Q: What surface of the target does this binder cover?

A: It lies across several strands and an adjoining loop of a DUF1310 family protein from Abiotrophia, where nonpolar side chains mix with serines and charged residues. All structures and binding effects here are computed, not measured.

Q: The target sequence is: MADKKEKKSFLSRWGLLIFYVGMLLLPVGTHIWRHWQIEAEINRTLHSEEVQKKIEEDLKWREPKAFEAGGKIQSYTINYESKRIHPMGGIVFRAYINGDKTLTISFILDKNVQTEEYSLSSSVSKELSRLLEKAKSD

The starting minibinder, 77 residues long, is: GPYAKFSPAAARAFETLDRYKRGEVSANDAALAIFVLENQIDDNPDDADLRRRAYAAMDELMQDPRFQEWRRKKFGQ

Predicted starting complex, target first:
């Protein structure tokens, strides 16, 4: 009788421990899974033709001769490791112009909740701004 | 203008935030202005005045009830 009482109490304590450990681990597991799912979606979006097209349109808006003979902008390389979710919304990432890490451009990609269309905005580094000002003078 | 000492990009971003306070531009425009200011801070690490004023503008925007409601709709609706 005492042995059965101790066994039930022991199993009850282990059940409580398992429950508390489970309650601790479930939020962590859910958080990690959501992070991986979000990361995968961001990667698919950044490799899409739609985003590549929007980057090219932005660069041509800044320099109409971009990717043409005589243009200052000849290539871009996305730094995929720079990607992050902005606290105010959207996906932020950087690219390098002409393989030159001093010629950086930051992009923010935002999805309109109503239309589900993506929009892209950018901010150029000081050195890239200088390069683009020279292009206007030429 | 009151922002002439900053780069043209930073000046436009600050002016956009002023216009947001006056109801002349959208919350999305204000959010994009903050994105620009963050990049300007990174590109000008030695400009303490830029950093101070940009962080003050960001804090003010994050406390604005209109902006908070816009964020709530964007993320939760």
């Amino acid at each position: 009788m005492a042995d059965k009482k101790e066994k039930k109490s022991f199993l009850s304590r282990w059940g409580l421990l398992i429950f508390y450990v489970g309650m601790l681990l479930l939020p962590v597991g859910t958080h990690i899974w959501r992070h991986w799912q979000i990361e995968a979606e961001i990667n698919r979006t950044l490799h899409s033709e739609e985003v590549q097209k929007k980057i090219e349109e932005d660069l041509k808006w800044r320099e109409p001769k971009a990717f043409e003979a005589g243009g200052k902008i000849q290539s871009y390389t996305i730094n995929y490791e720079s990607k992050r979710i902005h606290p105010m919304g959207g996906i932020v990432f950087r690219a390098y112009i002409n393989g030159d890490k001093t010629l950086t451009i930051s992009f923010i990609l935002d999805k309109n909740v109503q239309t589900e269309e993506y929009s892209l905005s950018s901010s150029v580094s000081k050195e890239l701004s200088r390069l683009l000002e020279k292009a206007k003078s030429d | 203008g009151p922002y002439a000492k900053f780069s043209p990009a930073a000046a436009r971003a600050f002016e956009t935030l002023d216009r947001y306070k006056r109801g002349e531009v959208s919350a999305n425009d204000a959010a994009l202005a903050i994105f620009v200011l963050e990049n300007q801070i990174d590109d000008n690490p030695d400009d303490a005045d830029l950093r101070r004023r940009a962080y003050a503008a960001m804090d003010e925007l994050m406390q604005d009830p209109r902006f908070q409601e816009w964020r709530r709709k964007k993320f939760g609706q």

That is our first baseline, and all mutations are in the binder. F75, in helix 4, rests against target M88 and G89. Would I regret ordering F75→S?

A: No, predicted binding improves, and this design becomes the baseline. Serine makes no lasting target contact, so the contacts don't explain the gain.

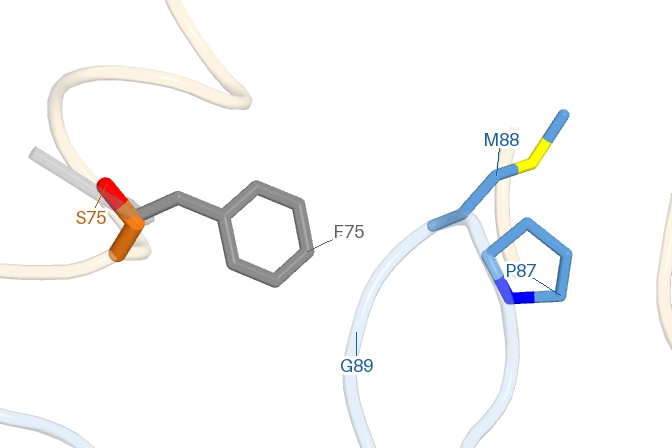
F75→S near target P87, M88 and G89, with the old side chain gray, the new one orange and target residues blue. The close-ups each come from a single predicted structure, whose polar contacts are dashed; the text counts only contacts that most of the models share.

Q: Consider N39→Q in helix 2. The asparagine hydrogen-bonds to target S106 and touches S123. Does this raise, lower or preserve binding?

A: It lowers predicted binding. The model cannot place this design reliably, but glutamine's extra carbon may overshoot a closely spaced hydrogen bond.

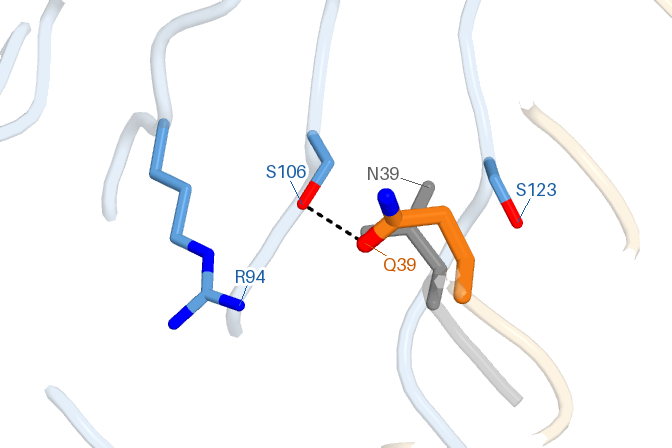
N39→Q near target R94, S106 and S123.

Q: In helix 2, E38 pairs with target R84 and hydrogen-bonds to H86, while D43 touches target S125 and hydrogen-bonds to K126. Does E38→N + D43→Y enhance affinity?

A: No, predicted affinity falls sharply, and the binding geometry is uncertain. Losing two acids near basic target residues could be responsible, though their effects can't be separated.

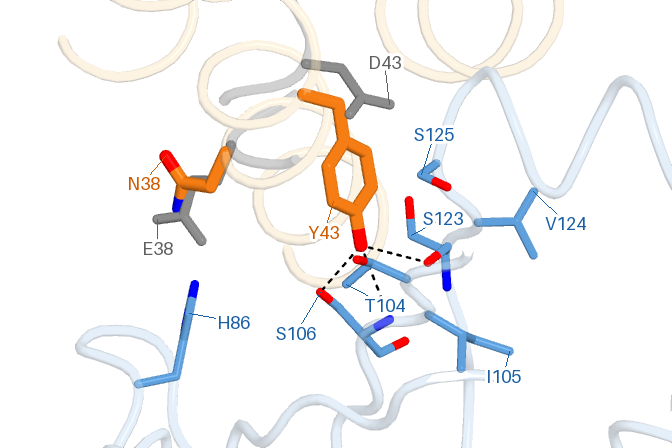
E38→N + D43→Y near target H86, S106 and S125.

Q: A31, also in helix 2, has no stable target contact. Would I regret A31→K?

A: No, predicted binding improves greatly, and K31 joins S75 in the baseline. The lysine lies against target M88, hydrogen-bonds to the G89 backbone and forms a salt bridge with D110. Its length and charge probably reach partners that alanine cannot. Elsewhere, binder L32 gains contact with target S121, and binder E38 loses its bridge to target R84.

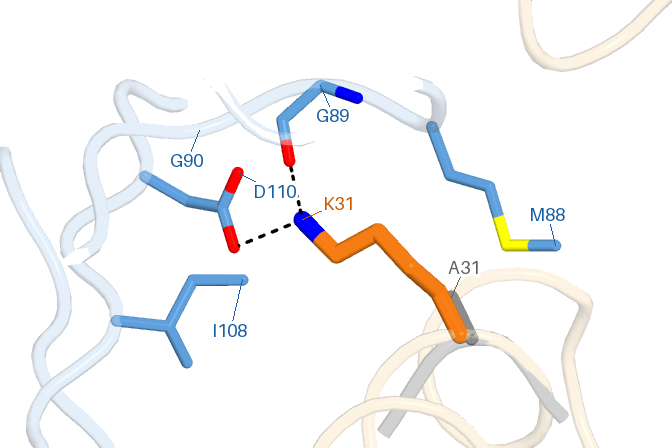
A31→K near target M88, G89 and D110.

Q: Consider I34→Q + F35→Y in helix 2. I34 touches target M88, and F35 nestles among target V92, S106, F107, I108, S122 and S123. What happens to binding?

A: It is predicted to drop steeply, with no dependable bound structure. Both mutations put polar groups into largely nonpolar packing, so either might be costly.

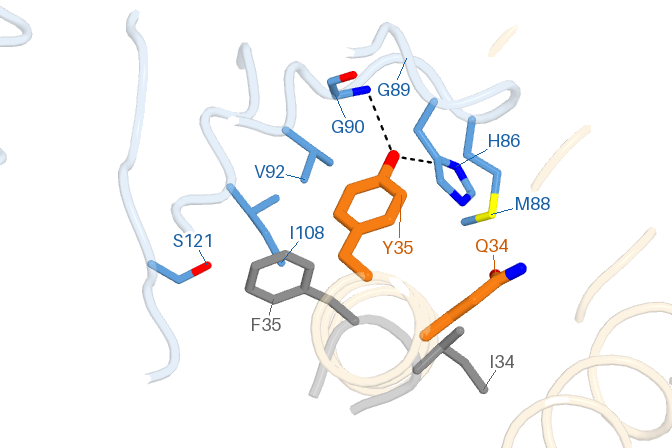
I34→Q + F35→Y near target M88, V92 and I108.

Q: A56, in helix 3, makes no lasting target contact. Does A56→E enhance affinity over the baseline?

A: No, predicted affinity is comparable, and the baseline keeps alanine. Glutamate doesn't engage the target either, which probably explains the tolerance.

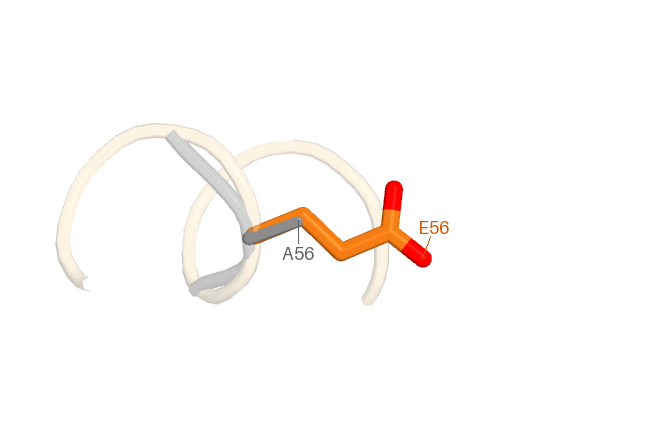
A56→E, with no target residue close enough to draw.

Q: L32 in helix 2 touches target S121, and R71 in helix 4 hydrogen-bonds to the backbone of target P87. Would I regret L32→K + R71→I?

A: Probably; modelled binding gets much worse. K32 still touches S121, but I71 loses hold of the target, and binder D43 loses contacts with target S125 and K126. The disturbance seems to spread, and either mutation could cause it.

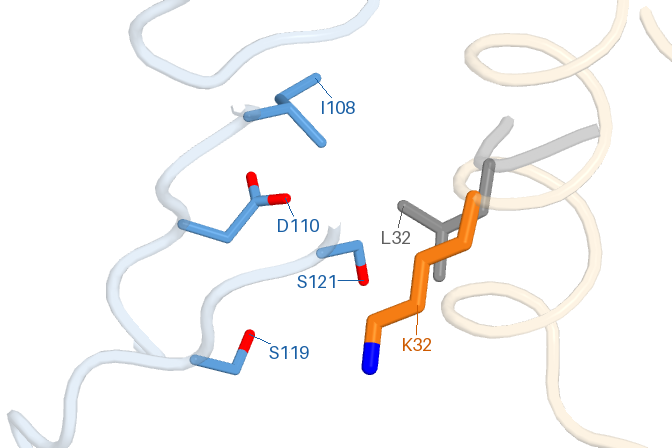
L32→K near target I108, D110 and S121.

Q: Consider F35→M alone, replacing the ring that sits by target V92, F107 and I108. Does it raise, lower or preserve binding?

A: It greatly lowers predicted binding, leaving no trustworthy placement. Methionine is nonpolar too, so the site likely depends on phenylalanine's flat, rigid shape.

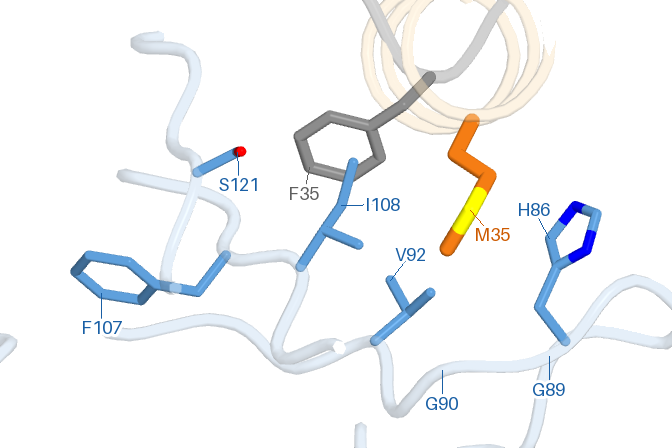
F35→M near target V92, F107 and I108.

Q: K31 engages target M88, G89 and D110, while R53 in helix 3 has no regular target partner. Does K31→A + R53→Q enhance affinity?

A: No, computed affinity is much diminished. Neither new residue holds the target, and binder L32 and D42 lose their links to target S121 and R94, respectively. Removing lysine is the likely cause, since it reverses the earlier gain.

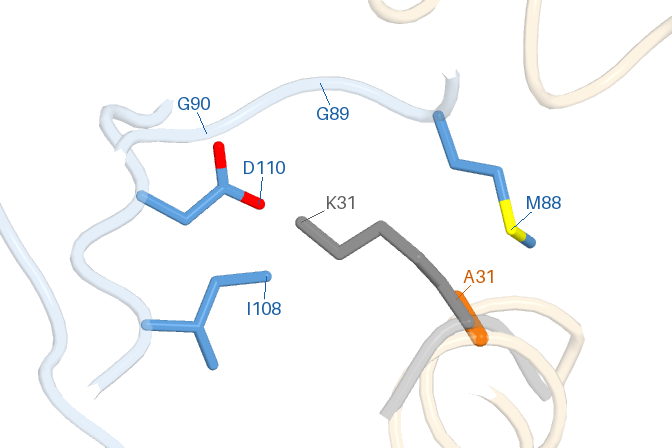
K31→A near target M88, G89 and D110.

Q: K73, in helix 4, has no persistent target contact. Would I regret K73→R?

A: Not really; predicted binding is about the same, and the baseline stands. Arginine keeps the charge and also finds no partner, so there seems little to change.

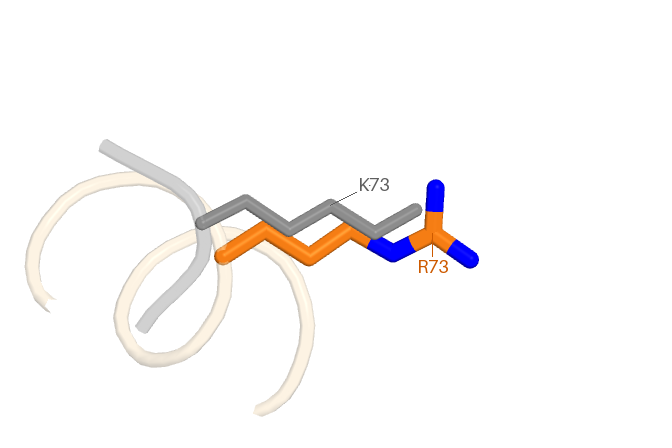
K73→R, with no target residue close enough to draw.

Q: Consider D43→H. The aspartate lies against target S125 and K126, with hydrogen bonds to the latter. Which way does binding go?

A: Down, in the prediction. Histidine keeps only the S125 contact, suggesting that a small, negative hydrogen-bond acceptor better suits K126 and its backbone.

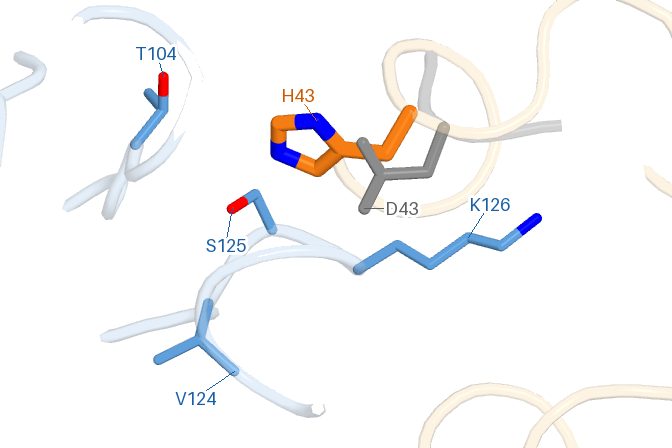
D43→H near target S125 and K126.

Q: In helix 4, F67 touches target M88 and K74 forms a salt bridge with target D110. Does F67→W + K74→G enhance affinity?

A: No, predicted affinity is diminished. W67 still touches M88, but binder M62 no longer does, and the bridge is gone. Tryptophan's bulk, the lost charge or glycine's tendency to loosen helices could each contribute.

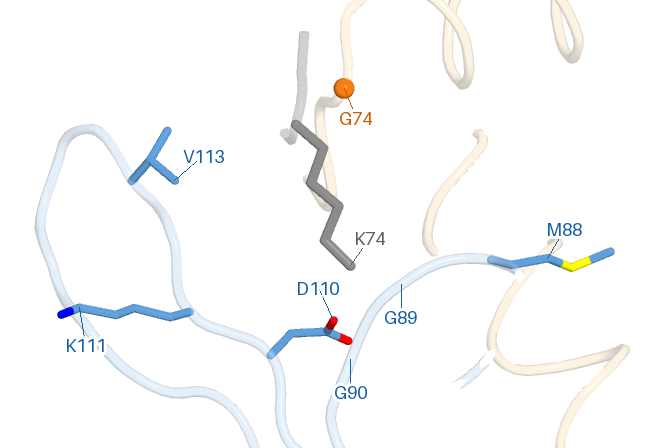
K74→G near target D110, K111 and V113.

Q: Would I regret K31→S + W70→V? K31 reaches target M88, G89 and D110, while W70 in helix 4 only grazes M88.

A: Probably; binding is expected to get much worse. Serine just brushes M88, and valine makes no lasting contact. Serine is presumably too short to replace lysine, though W70→V may add to the loss.

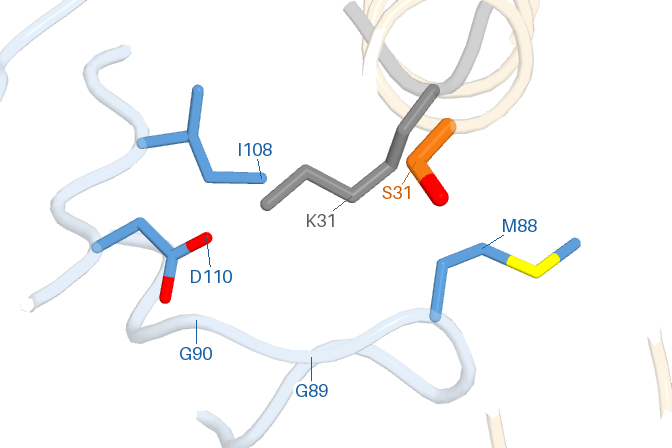
K31→S near target M88, G89 and D110.

Q: Consider R71→K, at the arginine that bonds to target P87's backbone. Does it raise, lower or preserve binding?

A: It preserves predicted binding, and the baseline keeps arginine. Lysine trades the hydrogen bond for packing against target M88, which may compensate.

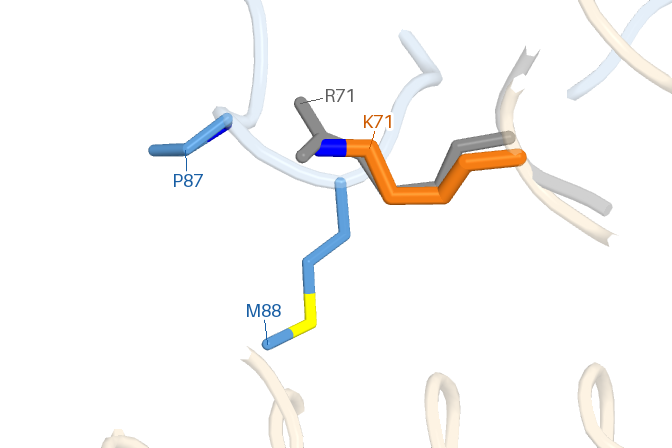
R71→K near target P87 and M88.

Q: I34 leans on target M88. Does I34→V enhance affinity?

A: No, modelled affinity is comparable, so I34 stays. Valine also touches M88, and a slightly smaller nonpolar side chain apparently suffices.

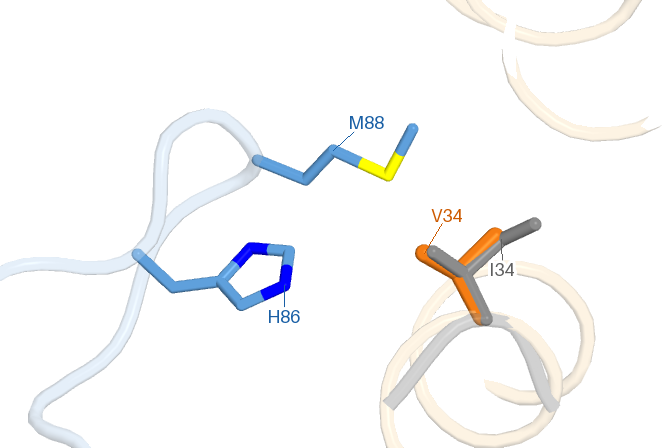
I34→V near target H86 and M88.

Q: Would I regret K31→T alone, at the lysine contacting target M88, G89 and D110?

A: Probably; predicted binding is far worse, and the model settles on no clear arrangement. Like alanine and serine, threonine lacks the reach and positive charge this site appears to favor.

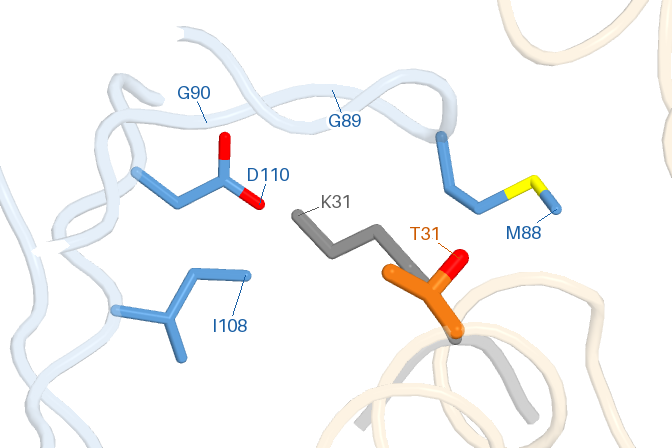
K31→T near target M88, G89 and D110.

Q: Consider A56→E + S75→F, in helices 3 and 4. Neither current residue has a stable target contact. What happens to binding?

A: It rises in the prediction, and both mutations enter the baseline. E56 stays off the target, while F75 settles against target G89 and D110. Binder K74 gains contact with target N112 and a hydrogen bond between its backbone and that of target V113.

A56→E alone changes little, which points to phenylalanine. Yet removing F75 helps the starting design, so its value seems to depend on context, perhaps on K31 engaging the same patch.

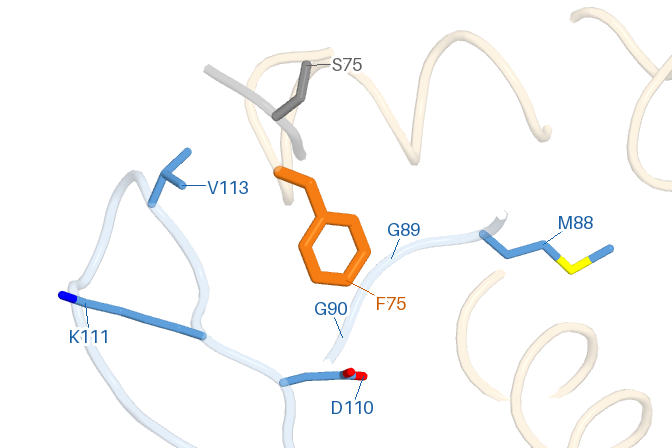
S75→F near target G89, D110 and V113.

Q: Which design is best overall?

A: That last one, which differs from the start by A31→K + A56→E. It is predicted to bind far better, with a confidently modelled interface. Its sequence is: GPYAKFSPAAARAFETLDRYKRGEVSANDAKLAIFVLENQIDDNPDDADLRRRAYEAMDELMQDPRFQEWRRKKFGQ

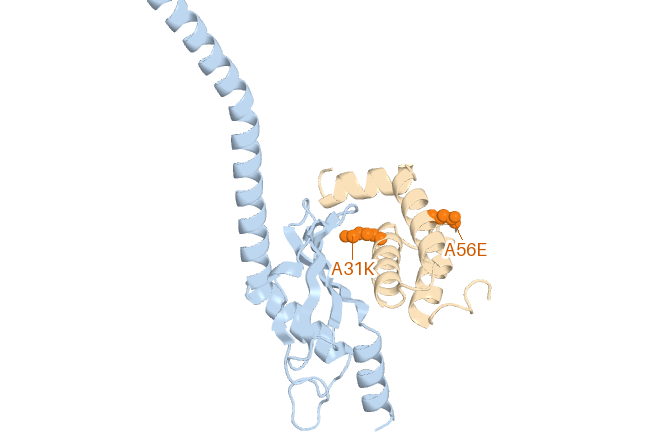
The final complex, with the target pale blue, the binder pale orange and the side chains from A31→K + A56→E as orange spheres.

Q: What does this target want from a binder?

A: The predictions favor an interface carried by helix 2, with phenylalanine at 35 against the target's strands and a long, positive lysine at 31 reaching target G89 and D110. They also favor compact polar residues: N39 for target S106 and D43 for target K126. Binder E38 meets target H86 and binder D42 pairs with target R94, though neither is tested alone.

Target M88 is surrounded by the binder's nonpolar I34, L61, M62 and F67, with valine tolerated at 34. In helix 4, the predictions accept arginine or lysine at 71, and the best design has K74 and F75 beside target D110.

They disfavor short, neutral residues at 31, methionine at 35, glutamine at 39, histidine at 43 and added polarity at 34 and 35 together. The single mutations at 56 and 73, which don't contact the target, make little predicted difference.